Engineer: The target is a HIT domain-containing protein from Corynebacterium: MASVFSKIINGELPARFVYRDETCVAFLSIEPLRYGHTLVVPIEEVDKWTDLDPQTWAHLNEVALEIGGAIKTAFNTPRTGYIIAGFDVPHTHIHLFPTEKMEEYDFAKAFDADNTDDAAMDEAAARIRQHLGCNEEGFREED

The starting binder is an antibody Fv: VH: QVQLKQSDAELVKPGASVKISCKASGYTFTDDLIHWVKQKPEQGLDWIGYIYPLYDLTKYNEKFKDKVTLTADKSSSTASMHLNSLTSEDSAVYFCKRGGREKEYWGQGTTLTVSS VL: DILMTQSHKFMSTSVGDRVSITCKASQDADDMVAWYQQKPGRSPKVLIYSATNRYTGVPDRFTGSGSGTDFTLTISNVQSEDLTDYFCQQSYVSPQTFGVGTKLELK

Folding the sequences together gives this model.
Amino acid sequence: MASVFSKIINGELPARFVYRDETCVAFLSIEPLRYGHTLVVPIEEVDKWTDLDPQTWAHLNEVALEIGGAIKTAFNTPRTGYIIAGFDVPHTHIHLFPTEKMEEYDFAKAFDADNTDDAAMDEAAARIRQHLGCNEEGFREED
Amino acid sequence: QVQLKQSDAELVKPGASVKISCKASGYTFTDDLIHWVKQKPEQGLDWIGYIYPLYDLTKYNEKFKDKVTLTADKSSSTASMHLNSLTSEDSAVYFCKRGGREKEYWGQGTTLTVSS
Amino acid sequence: DILMTQSHKFMSTSVGDRVSITCKASQDADDMVAWYQQKPGRSPKVLIYSATNRYTGVPDRFTGSGSGTDFTLTISNVQSEDLTDYFCQQSYVSPQTFGVGTKLELK
């Protein structure tokens, strides 16, 4: 049975993509810790990150590094948070979020999905895409 | 004409499981969250959690995580709450509600009585 | 968890009066507070969302105010049908939490 992230990846479910390549995608969390909270997800459906192929794991983190930099700049925060938890969706995903304080590392403080503002979510995705040079589907635009 | 119609009252024995259903009509079921709330007589309300039917995404109050499972059936526009290992502490009225601050709507409630 | 405290379990009033019901959050709840009315045997009915916004169809005698940790529901010109239970609820930090309620009674 396909995970929710696999359904997003194959177009069955909508998401605000900010990055996409042959190995992974990135899209906004619908329960963000802060606007700009992004999930980096391998296309291959592997539950635990410790079971990933090493080359896939390395690539995810190269992408997370670039997206993390984009987030920090786009939201002008001193840090980008990085979390792997994995208890809710059995598909590896890296949480990247703009952050200013340790207290923000608390999923209890994430917005409920019906407490986000759609315009603010759209703007957050657009900012990240612009810093990455990606279109609305997450693909890099060529010069 | 938004409506959330909940299943009938239940009388069950301790240790059993029960399913309380919530059938939505008058809006697109997958567009909005369904929240579940517990109310014991003369007490406040306890938020149990929600399900986002489009994504089959759940969020639980940690207090209920081992007691409750939330599901949604898109084809019948029905959200369900499964309670396991029932005790007298589970006797309450249970509500479903449509999320969204401008769109909030409550079901009529389902009374669960757990009696030996 | 954010504890929502309604300092008065009961409040006495008369028809035509102005009454204010208070709710204090144990930590910042921003403006993500709702107020509910509940009559015996009925489902809660939302009166106010986002601390200050009246839900559609709610009479303008109901007014919400406050932000952060201190929230107030004010009922001007109390009517006999208003003599029932009122709850605050925050949705800023999971889990969502409710006040234990204030019962508005005839003096």
């Amino acid at each position: 049975m396909a995970s929710v992230f696999s359904k997003i990846i194959n177009g069955e479910l909508p998401a605000r993509f900010v990055y996409r390549d042959e190995t992974c995608v990135a899209f906004l969390s619908i329960e963000p810790l802060r606007y700009g909270h992004t999930l980096v997800v391998p296309i291959e459906e592997v539950d635990k990150w410790t079971d990933l192929d090493p080359q896939t794991w390395a690539h995810l983190n190269e992408v997370a590094l670039e997206i993390g930099g984009a987030i920090k700049t786009a939201f002008n925060t001193p840090r980008t948070g990085y979390i792997i938890a994995g208890f809710d969706v059995p598909h590896t995903h890296i949480h990247l979020f703009p952050t200013e304080k340790m207290e923000e590392y608390d999923f209890a403080k994430a917005f409920d999905a019906d407490n986000t503002d759609d315009a603010a979510m759209d703007e957050a995705a657009a900012r990240i895409r612009q810093h990455l040079g990606c279109n609305e589907e997450g693909f890099r635009e060529e010069d | 004409q938004v409506q959330l119609k909940q299943s009938d009252a239940e009388l069950v024995k301790p240790g059993a499981s029960v399913k309380i259903s919530c059938k939505a009509s008058g809006y697109t079921f997958t567009d909005d969250l369904i929240h579940w709330v517990k109310q014991k007589p003369e007490q406040g309300l306890d938020w149990i959690g929600y399900i986002y039917p489009l994504y089959d995404l759940t969020k639980y109050n940690e207090k209920f995580k081992d007691k409750v499972t939330l599901t949604a059936d898109k084809s019948s526009s029905t959200a369900s709450m499964h309670l396991n290992s029932l005790t007298s502490e589970d006797s309450a009225v249970y509500f479903c509600k449509r999320g969204g601050r401008e769109k909030e709507y409550w079901g009529q409630g389902t009374t669960l009585t757990v009696s030996s | 968890d954010i504890l929502m405290t309604q300092s008065h379990k009961f409040m006495s009033t008369s028809v035509g009066d102005r009454v204010s019901i208070t709710c204090k959050a144990s930590q910042d709840a921003d403006d993500m507070v709702a107020w509910y009315q509940q009559k015996p045997g009925r489902s809660p009915k939302v009166l106010i969302y986002s601390a200050t916004n009246r839900y559609t169809g709610v009479p303008d005698r109901f007014t919400g105010s406050g932000s952060g940790t201190d929230f107030t529901l004010t009922i001007s010109n109390v009517q006999s049908e208003d003599l029932t239970d009122y709850f605050c609820q925050q949705s800023y930090v999971s889990p969502q939490t409710f006040g234990v309620g204030t019962k508005l009674e005839l003096k």

Where do they meet?

Analyst: Every structure and binding outcome here is a prediction, with no measurement behind it. Numbering runs sequentially along each chain, without an antibody scheme. Heavy CDR-H2 covers a hydrophobic patch formed by target V4, I8, L13, P14 and I30. Both chains meet the target stretch from A108 to N115, which includes the acidic D112 and D114.

Engineer: The first step is heavy Y55→E, in CDR-H2. What happens?

Analyst: Computed binding goes down sharply. The tyrosine lies across the hydrophobic patch and hydrogen-bonds to the backbone of target P14. Glutamate yields no reliable pose, so its contacts are unknown, but a charge probably suits this nonpolar surface poorly.

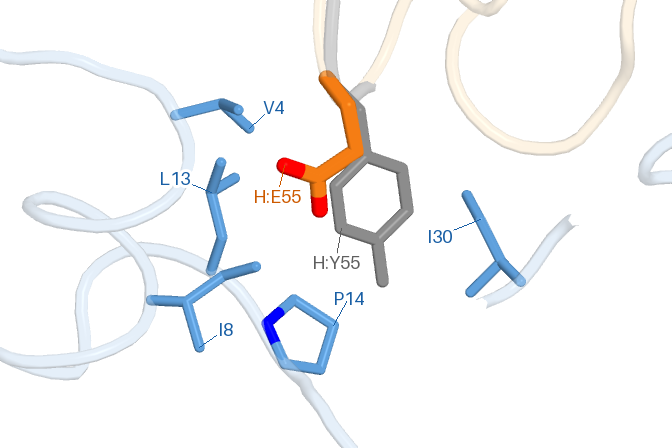
Heavy Y55→E overlaid on the earlier pose, with the old side chain gray, the new one orange, and target V4, I8, L13, P14 and I30 blue. In every panel, a dashed line is a polar contact in that particular model; only those that persist from model to model count as bonds in the text.

Engineer: And heavy Y55→F?

Analyst: It scores far below the starting design. Phenylalanine still meets target V4, I8, L13 and I30, but loses P14, including the hydrogen bond. Heavy L33 and Y50 also lose target A113, and heavy L57 loses target I30. The hydroxyl may help seat the whole loop.

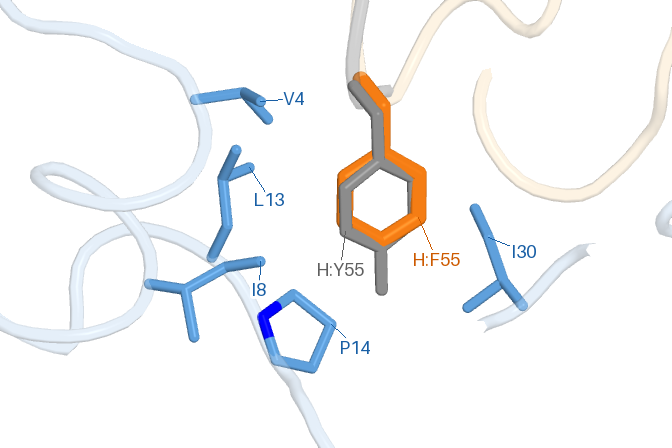
Heavy Y55→F with target V4, I8, L13, P14 and I30.

Engineer: What about heavy L54→F, next door?

Analyst: Predicted affinity is much lower. Either side chain rests against target L13 and P14, but heavy Y50 and K59 lose their hydrogen bonds to the target backbone, and heavy L57 leaves target E31. The larger ring may displace its neighbours.

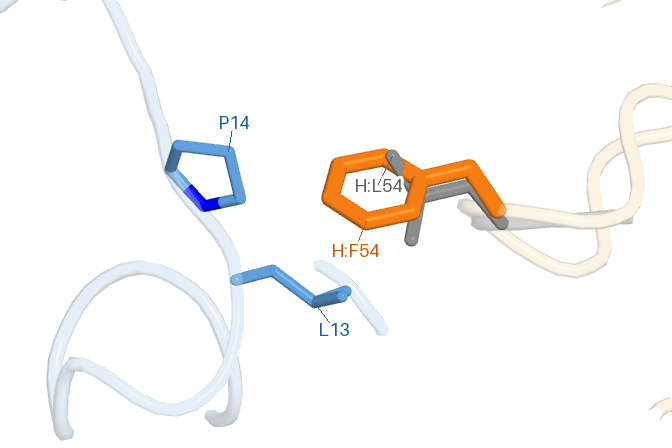
Heavy L54→F beside target L13 and P14.

Engineer: How does light S94→G fare, in CDR-L3?

Analyst: Computed binding is essentially unchanged, so serine stays. Glycine gives up the packing against target A108 but keeps the hydrogen bond between their backbones, suggesting that the serine side chain adds little.

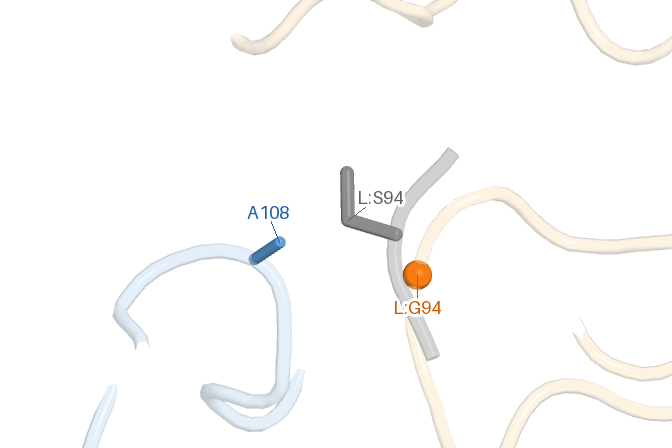
Light S94→G beside target A108.

Engineer: And light V93→D, in the same loop?

Analyst: That mutation is predicted to diminish binding. Valine's packing against target K109 becomes a salt bridge. The charges match, but pairing them may not repay the lost nonpolar contact and the cost of stripping water from aspartate.

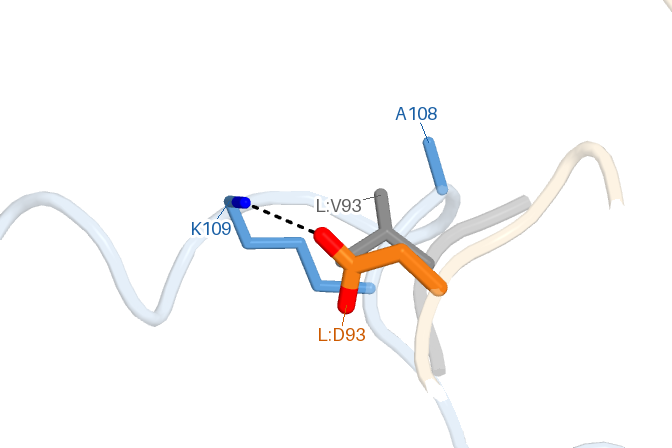
Light V93→D with target A108 and K109.

Engineer: What does the adjacent light Y92→H do?

Analyst: Computed binding goes up, and this becomes the current lead. Tyrosine has no consistent target contact, and histidine only grazes target A108 and K109. Light S91 gains a hydrogen bond to target N115, while heavy K59 loses its bond to the target A110 backbone. Both shifts also accompany heavy L54→F, so the contacts don't readily explain the gain.

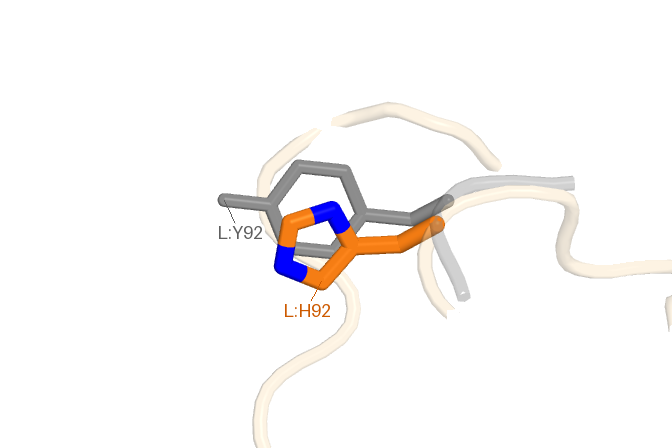
Light Y92→H, with no target residue near enough to draw.

Engineer: With light H92 carried forward, what about light S94→R?

Analyst: It scores about level with the current lead and isn't kept. Arginine retains the backbone bond to target A108, hydrogen-bonds to the backbones of F107 and A110, and forms a salt bridge with D112. Meanwhile, heavy K59 switches its salt bridge from target D112 to E31. The new contacts may largely be a trade.

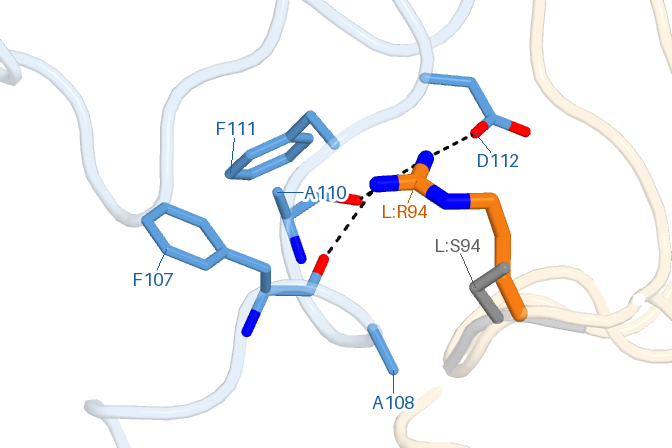
Light S94→R among target F107, A108, A110, F111 and D112.

Engineer: How about heavy R101→G, in CDR-H3?

Analyst: Predicted affinity is far lower. Arginine only brushes target T116 and D117, yet without it the complex can't be placed reliably. Those faint contacts hardly explain the drop. Glycine may loosen the loop, or the positive charge may matter near this acidic stretch.

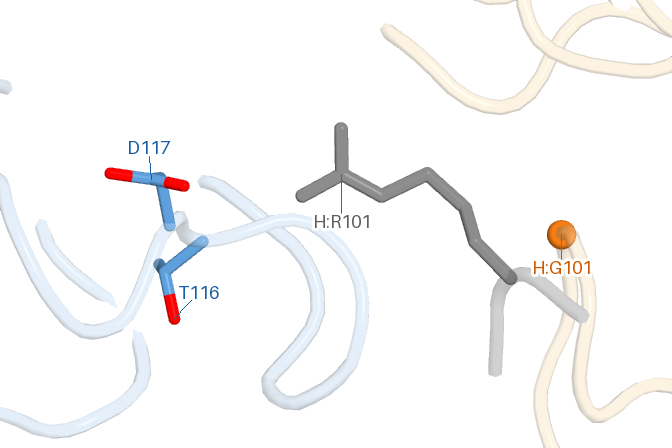
Heavy R101→G overlaid on the earlier pose, with target T116 and D117.

Engineer: Back in CDR-H2, what comes of heavy Y55→I?

Analyst: It is predicted to diminish binding greatly. Isoleucine reaches target V4 and L13 but loses I8, I30 and the bond to the P14 backbone. Heavy Y52 also comes off target A113. Taken with glutamate and phenylalanine, this suggests the site needs both tyrosine's broad ring and its hydroxyl.

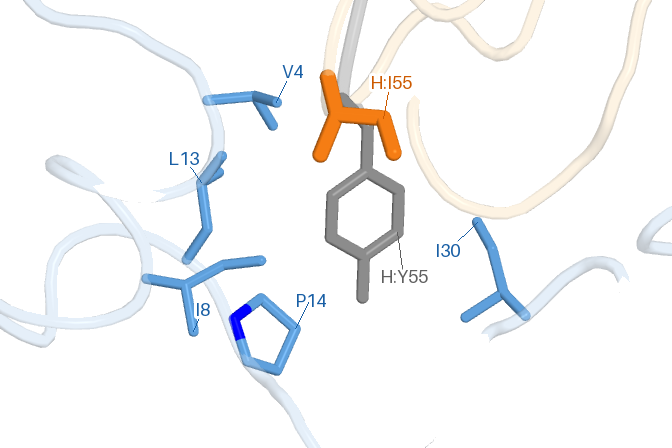
Heavy Y55→I with target V4, I8, L13, P14 and I30.

Engineer: And light V93→G?

Analyst: It scores below the current lead, where valine now rests against target A108. Glycine scarcely reaches that residue. Since aspartate also loses ground, nonpolar bulk seems useful at this position.

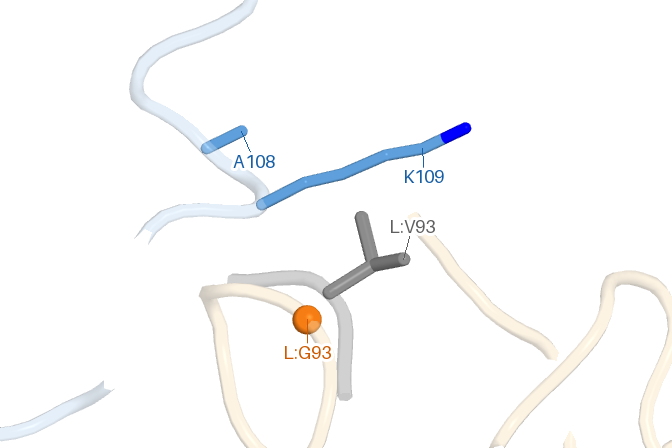
Light V93→G near target A108 and K109.

Engineer: What follows from heavy G99→I, in CDR-H3?

Analyst: Computed binding falls steeply. Glycine makes only glancing contact with target D114, and the isoleucine variant has no dependable pose. There may be no room for a branched side chain, or the loop may need a backbone shape that glycine adopts more easily.

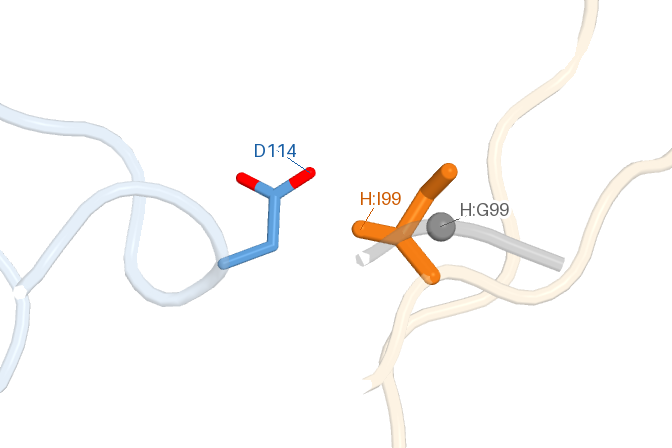
Heavy G99→I near target D114.

Engineer: What about heavy K59→A, in CDR-H2?

Analyst: This step scores far below the current lead. Lysine forms a salt bridge with target D112, whereas alanine makes no lasting contact with the target. A long, positive side chain appears important for reaching that carboxylate.

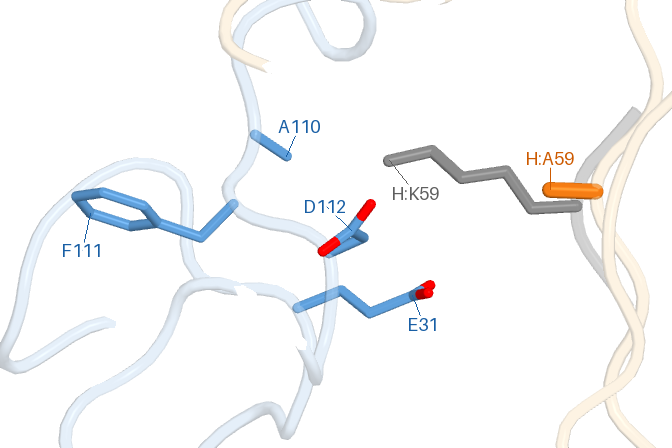
Heavy K59→A with target E31, A110, F111 and D112.

Engineer: And heavy G100→D, in CDR-H3?

Analyst: Predicted affinity is lower. Glycine's backbone hydrogen-bonds to target D114, but aspartate loses that bond and keeps only marginal contact. Repulsion between the carboxylates is a plausible cause, as is a change in loop shape.

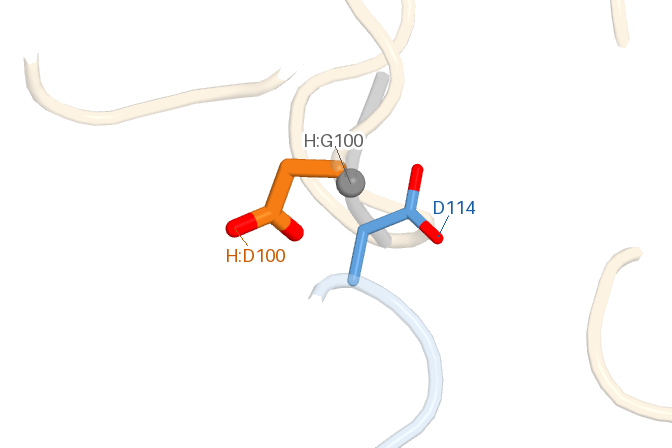
Heavy G100→D beside target D114.

Engineer: How does heavy G99→V compare with the current lead?

Analyst: It scores far below. Glycine's faint contact with target D114 again gives way to a complex whose arrangement is uncertain. Valine is smaller than isoleucine but also branches near the backbone, so crowding or backbone strain could explain both results.

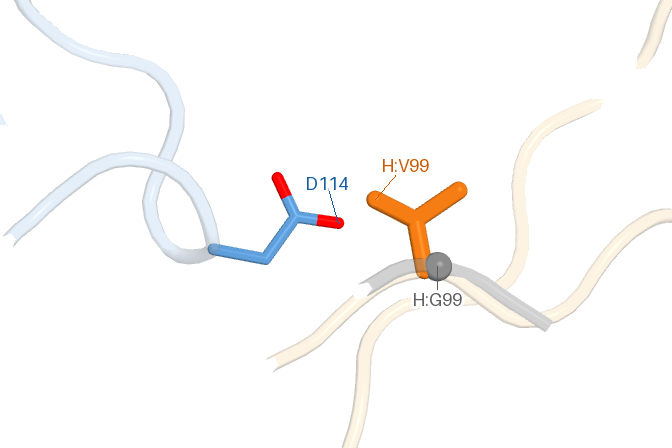
Heavy G99→V overlaid on the earlier pose, with target D114.

Engineer: What does heavy H35→F do, in CDR-H1?

Analyst: Computed binding goes down a long way. Histidine hydrogen-bonds to target D114, while phenylalanine merely lies against it, probably leaving the charge short of a polar partner. Heavy L33 also loses contact with target A113, and light S91 loses a hydrogen bond to target N115.

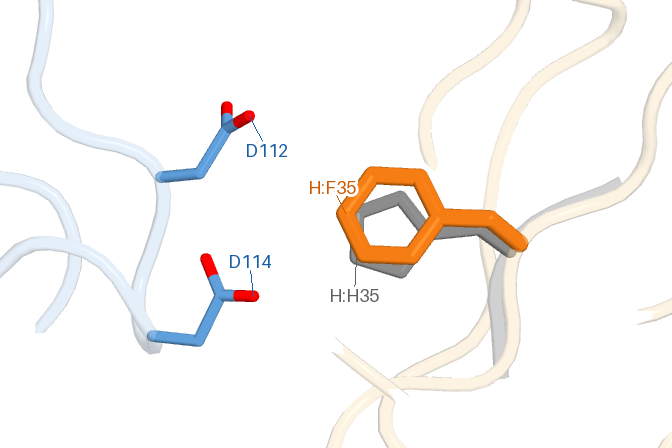
Heavy H35→F with target D112 and D114.

Engineer: And light Q96→R, in CDR-L3?

Analyst: This mutation is predicted to boost binding, and it joins the current lead. Glutamine hydrogen-bonds to target D112, whereas arginine forms salt bridges with both D112 and D114. Its broad, positive tip seems well suited to the acidic pair. Heavy K59 also keeps its bridge to target D112, which it loses with light S94→R.

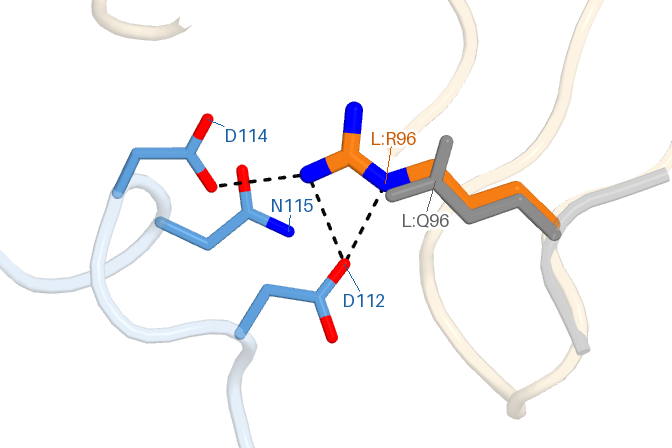
Light Q96→R with target D112, D114 and N115.

Engineer: Which design is best overall?

Analyst: The one carrying light Y92→H and light Q96→R, with the heavy chain unchanged. Its predicted affinity is much higher than the starting design's, and its interface is modelled with confidence.

Its sequence is: VH: QVQLKQSDAELVKPGASVKISCKASGYTFTDDLIHWVKQKPEQGLDWIGYIYPLYDLTKYNEKFKDKVTLTADKSSSTASMHLNSLTSEDSAVYFCKRGGREKEYWGQGTTLTVSS VL: DILMTQSHKFMSTSVGDRVSITCKASQDADDMVAWYQQKPGRSPKVLIYSATNRYTGVPDRFTGSGSGTDFTLTISNVQSEDLTDYFCQQSHVSPRTFGVGTKLELK

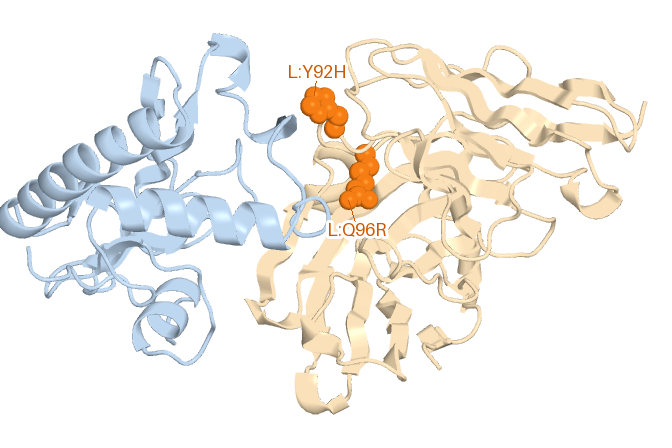
The whole final complex, with the target pale blue, the binder pale orange, and side chains that differ from the start as orange spheres.

Engineer: So what does this target want from a binder?

Analyst: At the hydrophobic patch, the predictions favor heavy Y55, with its ring for packing and its hydroxyl for hydrogen bonding, and leucine over a larger aromatic at heavy 54. Heavy L33, Y50, Y52 and L57 and light M32 and S91 supply surrounding contacts, though no mutation tests them.

Around target D112 and D114, they favor positive charges at heavy K59 and light R96, and hydrogen bonds from heavy H35 and the heavy G100 backbone. They also favor keeping heavy G99 and R101, despite their sparse contacts. In CDR-L3, they prefer histidine at light 92, for unclear reasons, and nonpolar valine at light 93. Light 94 bonds through its backbone and tolerates glycine or arginine.

They weigh against branched side chains at heavy 99, acidic ones at heavy 55, heavy 100 or light 93, and removing the polar partners of target D112 and D114. A new salt bridge alone doesn't ensure higher predicted affinity, and it seems to help most when the existing interactions survive.